The target is a bacterial D-isomer specific 2-hydroxyacid dehydrogenase NAD-binding domain-containing protein.

Target sequence, possibly a single domain: MYINKDIDYIKYLKDKEIVIFGAGHIGKKGYARLKGFGYCVIAFCDNDEKKQEQVLFGLKIISVEELKKLNNDQIVIILCSNYEREIRYQLYDQNIYNFISISQIDFGGGKNITMNNILHFSRNWVSLEER

Starting antibody Fv, numbered sequentially along each chain: VH: EVQLVESGGGLVKPGGSLKLSCAASGFTFRGSSLSWVRQTPEKRLEWVAMIILTIDTTYYPDSVKGRFTISRDNAKNTLYLQMSSLRSEDTAMYYCARVGQASSGTYWGQGTLVTVSA VL: DIQMTQSPASQSASLGESVTITCLASQTISFALAWYQQKPGKSPQLLIYAASLLDDGVPSRFSGSGSGTKFSFKISSLQAEDFVSYYCQQTVNWPSTFGGGTKLEIK

This is the structural model for those sequences.
Amino acid sequence: MYINKDIDYIKYLKDKEIVIFGAGHIGKKGYARLKGFGYCVIAFCDNDEKKQEQVLFGLKIISVEELKKLNNDQIVIILCSNYEREIRYQLYDQNIYNFISISQIDFGGGKNITMNNILHFSRNWVSLEER
Amino acid sequence: EVQLVESGGGLVKPGGSLKLSCAASGFTFRGSSLSWVRQTPEKRLEWVAMIILTIDTTYYPDSVKGRFTISRDNAKNTLYLQMSSLRSEDTAMYYCARVGQASSGTYWGQGTLVTVSA
Amino acid sequence: DIQMTQSPASQSASLGESVTITCLASQTISFALAWYQQKPGKSPQLLIYAASLLDDGVPSRFSGSGSGTKFSFKISSLQAEDFVSYYCQQTVNWPSTFGGGTKLEIK
């Protein structure tokens, strides 16, 4: 778990495969941003069973059960939903901890600025590992 | 440390077949994306195959589609490239690469030479 | 497929000078551009990803800039080991494509 105040998630994601949690409007915008930086998005995840049978931007929309089966230490789940709090509890209950919010990622271009907001939010994310 | 070691290159006649291997270590193999990239004698770089092992999805450019097949053996941490119907323009140094940000090659092997000549 | 046009194909320069290499994409690739260095007899090595971010261990004399369709790569204060080949690569769409390369030669 990452708790450094100077976390640059743009660099952290360099060698990671990404699953976007949320296949709605926020998820689509997140996808466009991540793809525009060249990141490897391999799937969407959504709790809506109607969406789970669909393909979005050529990628499957999978359930949390499917996500748990494919998850590993080289994947990062990026939360792109208005229901982020509920999703965090859901993932924590499933012993899934490798997630961050899209809001924690600074897409501000070539600046080397580490956002204190990211580190503060990462501390909240790390705190959700507590049991 | 990440290591990628290619083997299986050699001299083949046009129309022939060859299977390249890439032994991988230093990372979680089954949770990664891996690719084959070739460099022609003119020094041009060209992606020829990619696999996202996590979701078992493969990609090929039109120049090799139907002739080249990327595959793996997870137990041996080994990536393969099966090449068939080889042409003189397939002559190149073939590199195995671990894909990082999208299709950028973050770790490359030293390559194996394939020469297609009558 | 996205065409990457890299210029110049070769460039001469002296130690301590600065050089700039350009890549043009046939369509927007946003920030999804990588720069590689290749020494003779070696595989390419990643220098820059996401147009401007230095890979770990890459000296600060290397820099990249640009977005959309036009990208620049600059080496400030050239060192002897920098006189090798450089390539750009778009990383937005499959199949990924490379520029034609630039060979940097010492004057």

All structures and changes in binding here come from prediction, not measurement.

## Candidate 1

VH I52D + VH Q101L is predicted to be severely damaging. In the starting design, VH I52 rests against target I42, while the VH Q101 side chain hydrogen-bonds to the backbone of target F37. The variant cannot be placed reliably, but a charge beside a hydrophobic residue and a lost amide are both plausible costs.

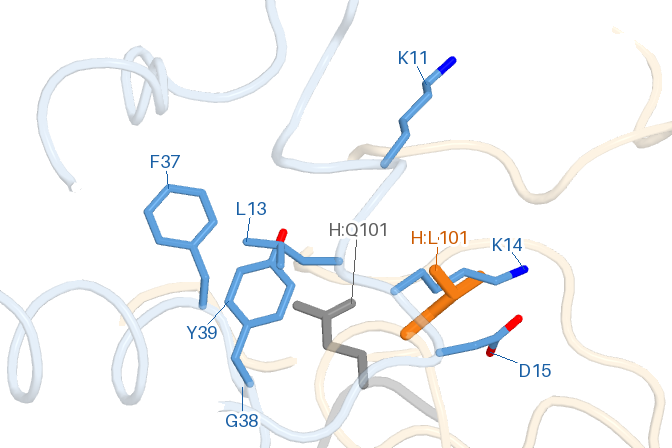
VH Q101L overlaid on the earlier pose near target K14, F37 and Y39, with the old side chain gray, the new orange and the target blue. The close-ups each come from a single predicted structure, whose polar contacts are dashed; the text follows the consensus of the predictions, so the two can differ.

## Candidate 2

VH T54N + VH G100Y + VL S30D underperforms badly in silico. VH N54 still touches target L70, but loses threonine's contact with target I42 and hydrogen bond to target E17. VL D30 gives up a hydrogen bond to the target G36 backbone. These losses may outweigh the contacts VH Y100 makes with target K14 and D15.

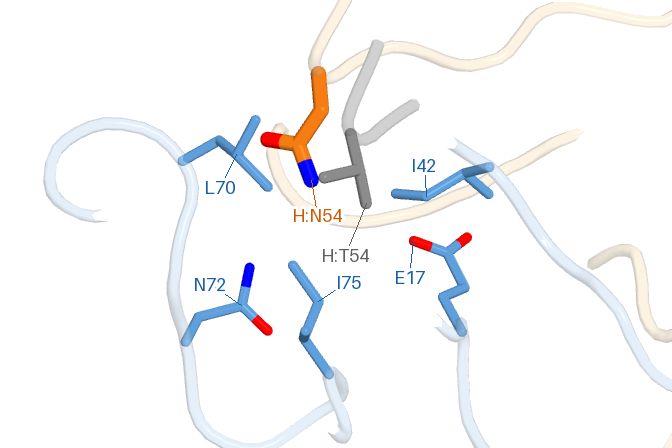
VH T54N with target E17, I42 and L70.

## Candidate 3

The calculation strongly disfavors VH S32H + VH R98T + VL L53E. VL L53 lies against target I10, an unlikely partner for glutamate, while VH S32 and R98 only graze the target. No trustworthy pose emerges, so the cause stays open.

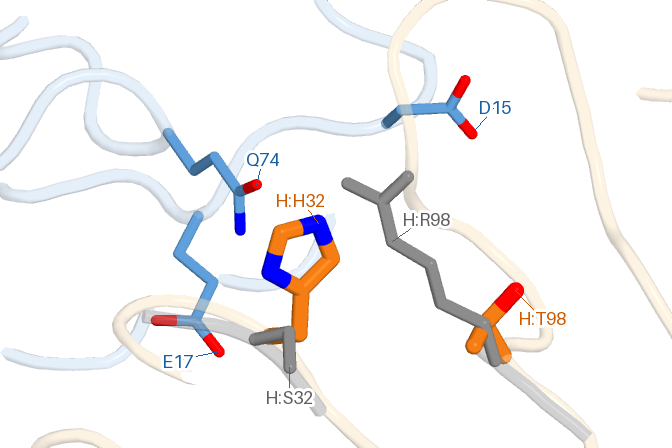
VH S32H + VH R98T overlaid on the earlier pose, with target D15, E17 and Q74.

## Candidate 4

VH G31V + VH I55S + VL L53Y outperforms the starting design in silico and becomes the current lead. In CDR-H1, glycine offered only a backbone hydrogen bond to target Q74; valine fills space against target E17, L70, Q74 and I75. VL Y53 reaches target K11 as well as I10, while VH S55 lets go of target I42.

The added packing probably helps, though the whole pose shifts too. VH T54 now hydrogen-bonds to target K60, and VH R98 pairs with target E17.

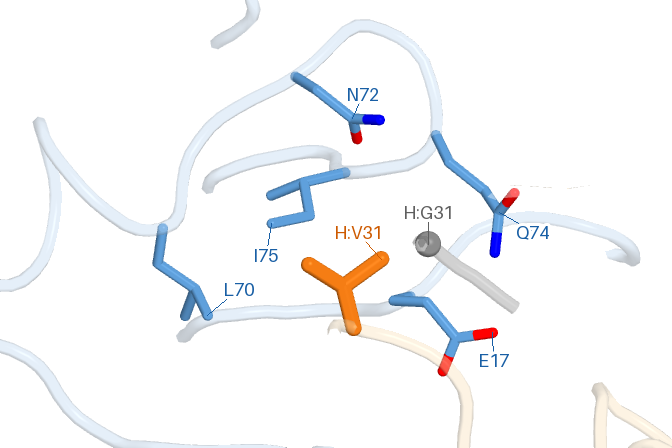
VH G31V with target E17, L70, Q74 and I75.

## Candidate 5

For VH T54E + VL A32Y, the predicted effect is sharply negative. VH E54 loses the hydrogen bond to target K60 and finds no lasting partner. VL Y32 engages target F37, but the backbone hydrogen bond from alanine to target G36 disappears, as do the contacts of VL S30. The larger ring may push CDR-L1 out of position.

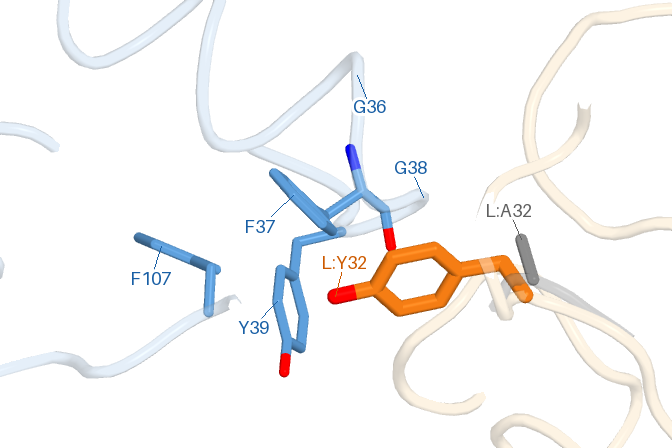
VL A32Y with target G36, F37 and G38, the old binder overlaid on the new pose.

## Candidate 6

VH L53W + VH G100F + VL W94Q is predicted to be tolerated, without improving on the current lead. VH W53 keeps leucine's contacts with target I42 and L70 and extends to target A43 and I62. VH F100 meets target D15, and VL 94 stays uninvolved. The gains may be offset as VH I52 leaves target I42 and VH R98 loses its salt bridge.

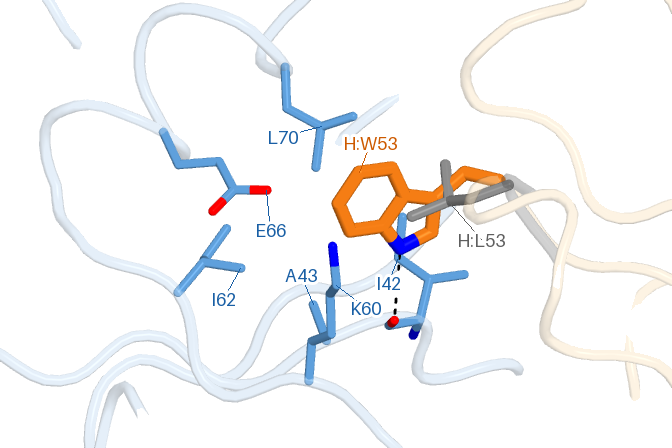
VH L53W with target I42, A43, I62 and L70, the old binder overlaid on the new pose.

## Candidate 7

VH T54V + VH G100L is favored by the calculation and becomes the current lead. Valine is shaped like threonine but wholly nonpolar, and it settles against target I42 and L70 while its backbone hydrogen-bonds to target K60. Next door, VH S55 now bonds to the backbone of target I42 and K60. VH L100 reaches target D15, which glycine did not. A better-seated CDR-H2 is a reasonable explanation, although neither replacement is tested alone.

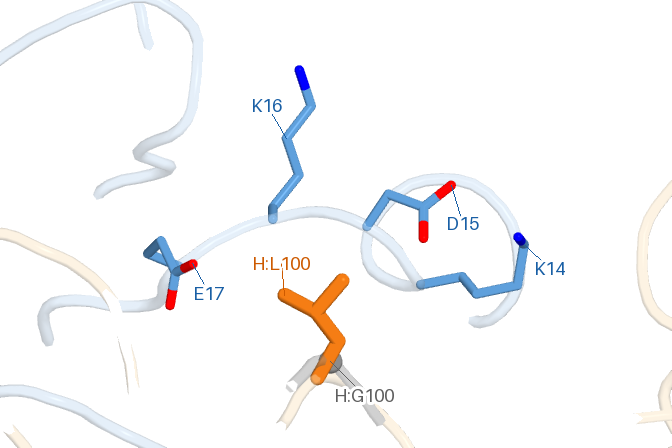
VH G100L with target K14, D15, K16 and E17.

## Candidate 8

VH S33T + VL S30A + VL Y53R is essentially neutral in silico. VH T33 stays as peripheral as serine. VL A30 forfeits the hydrogen bond to target G36, while VL R53 keeps contact with target I10 and adds a salt bridge to target D8. The loss and gain may cancel.

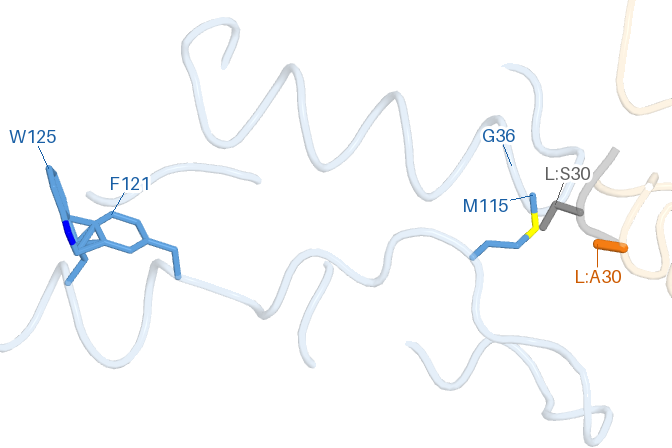
VL S30A with target G36 and F121.

## Candidate 9

VH S55D + VL F31Y underperforms the current lead in silico. VL Y31 reproduces phenylalanine's contacts with target G36 and F37, so suspicion falls on VH D55, which loses the hydrogen bonds to the backbone of target I42 and K60. Unlike serine's hydroxyl, a carboxylate cannot donate to a backbone carbonyl.

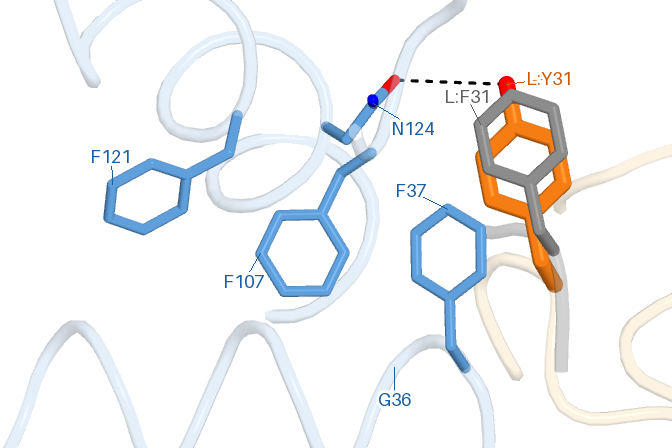
VL F31Y with target G36, F37 and F107.

## Candidate 10

The predicted effect of VH V54L + VH R98S + VH Y107R is negative. VH L54 keeps target L70 but loses I42, and neighboring VH S55 loses contacts too, suggesting that leucine fits less well. VH S98 is too short and uncharged to maintain the salt bridge with target E17. VH R107 finds no partner, where tyrosine had only brushed target D15.

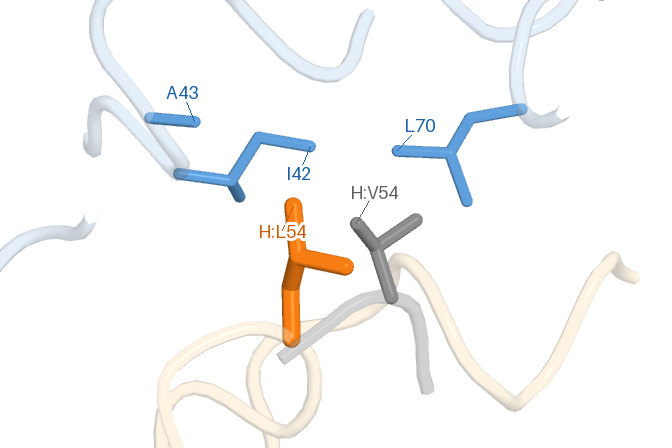
VH V54L with target I42, A43 and L70.

## Candidate 11

VH V54G + VH S55R + VL Y53P is heavily disfavored by the calculation. VH G54 has no side chain to cover target I42 and L70, VH R55 keeps none of serine's hydrogen bonds, and VL P53 scarcely reaches target I10. Weakening both CDR-H2 and CDR-L2 probably explains the size of the drop.

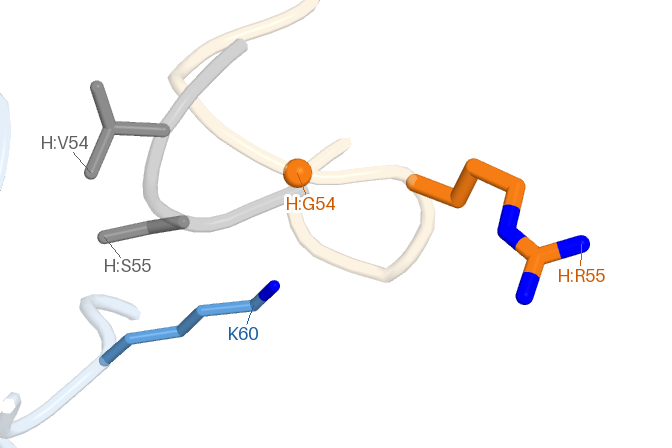
VH V54G + VH S55R with target K60, the old binder overlaid on the new pose.

## Candidate 12

VH F27N + VL A32G + VL T91V is predicted to be damaging. VL G32 retains the backbone bond to target G36, and VL V91 gains contact with target G38. VH 27 is marginal to the interface either way, but adjacent VH T28 loses its hydrogen bonds to target N72 and Q74. The phenylalanine may have been supporting CDR-H1.

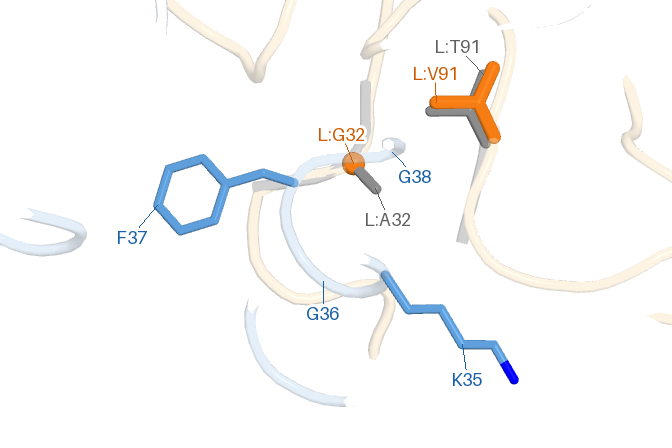
VL A32G + VL T91V with target K35, G36, F37 and G38.

## Candidate 13

VL D55E + VL N93D leaves predicted binding about the same. VL E55 preserves the salt bridge to target K14, suggesting that charge matters more here than length. VL D93 only skims target K35 and F121, where asparagine made no regular contact.

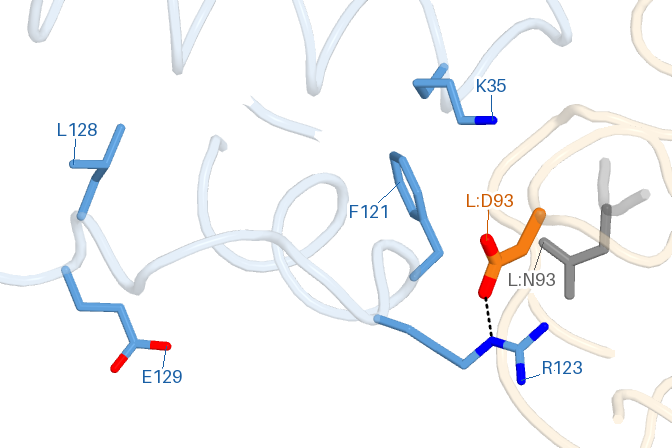
VL N93D with target K35, F121 and R123.

## Candidate 14

In silico, VH S32D + VH I52V underperforms by a wide margin. VH V52 loses isoleucine's contacts with target C40, I42 and L59. VH D32 remains near target E17, where a negative charge may be unwelcome. The pose shifts, and VH V31 comes away from target L70 and I75.

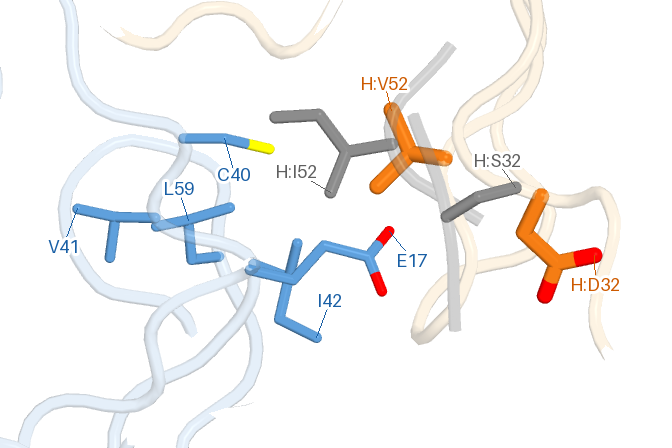
VH S32D + VH I52V with target E17, C40, I42 and L59.

## Candidate 15

VH S33V + VH A102L + VL F31I is predicted to be advantageous and becomes the current lead. VH V33 sits against target C40, which serine only grazed. VH L102 trades a backbone hydrogen bond with target G38 for contact with G38 and Y39. VL I31 stays against target F37 but loses its backbone bond to G36. Nonpolar contact seems to repay the lost bonds, perhaps helped by new hydrogen bonds from VH S32 to target Q74 and VH R98 to target D15.

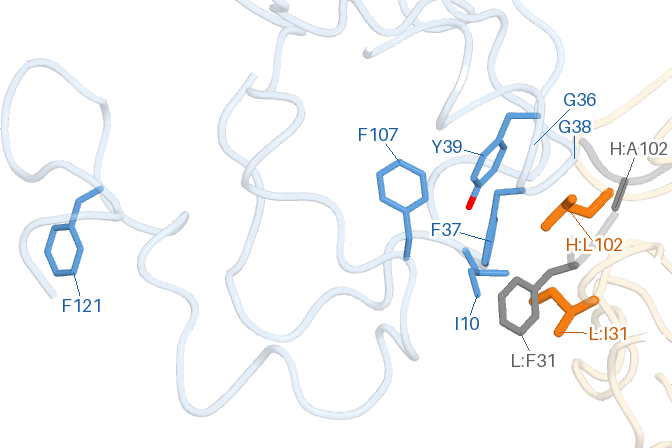
VH A102L + VL F31I with target G36, F37, G38 and Y39.

## Candidate 16

The calculation is indifferent to VH V31I + VL Y53I. VH I31 keeps valine's partners and adds target E17. VL I53 still covers target I10 and K11 but loses the hydrogen bond tyrosine now makes to target D8. Both sites appear to allow some latitude.

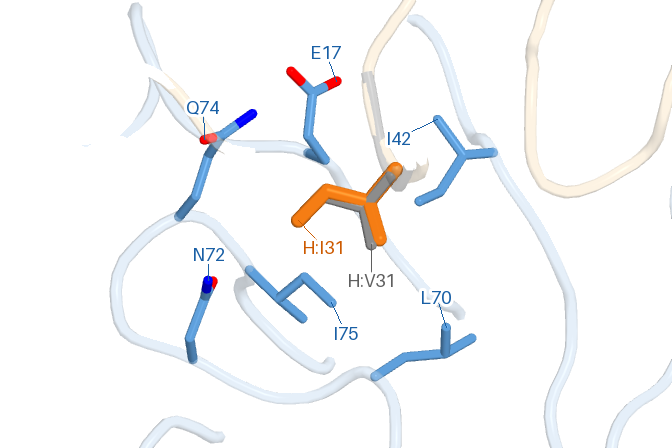
VH V31I with target E17, L70, Q74 and I75.

## What the predictions favor

The best design is candidate 15, which carries VH G31V + S33V + T54V + I55S + G100L + A102L and VL F31I + L53Y. It far outperforms the start in silico, and its interface is modelled with confidence.

Final sequence: VH: EVQLVESGGGLVKPGGSLKLSCAASGFTFRVSVLSWVRQTPEKRLEWVAMIILVSDTTYYPDSVKGRFTISRDNAKNTLYLQMSSLRSEDTAMYYCARVLQLSSGTYWGQGTLVTVSA VL: DIQMTQSPASQSASLGESVTITCLASQTISIALAWYQQKPGKSPQLLIYAASYLDDGVPSRFSGSGSGTKFSFKISSLQAEDFVSYYCQQTVNWPSTFGGGTKLEIK

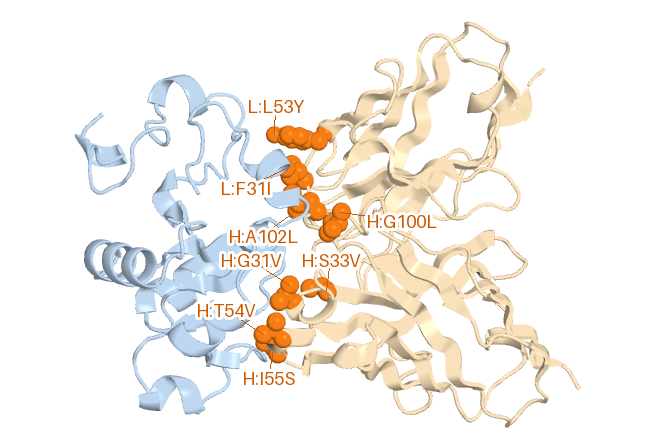
The final complex, with the target pale blue, the binder pale orange and side chains changed from the start as orange spheres.

Because replacements always came in groups, individual preferences are inferences. The predictions favor branched nonpolar side chains against target C40, I42, L59, L70 and I75: valine or isoleucine at VH 31, valine at VH 33 and 54, and isoleucine at VH 52. Leucine suits VH 100 and 102, alongside target K14, D15, G38 and Y39, with VL I31 against target F37. VL 53, beside target I10, accepts tyrosine, arginine or isoleucine.

The favored polar groups have specific partners: VH S55 and Q101 bond to target backbone, VH T28 to target N72 and Q74, VH R98 pairs with target E17, and an acid at VL 55 pairs with target K14.

The predictions argue against charges at VH 52, 54 or 55, shortening VH I52, and moving away from valine's size at VH 54. Variants that replace VH F27, S32, R98 or VL A32, or put glutamate or proline at VL 53, also fare worse in the calculation.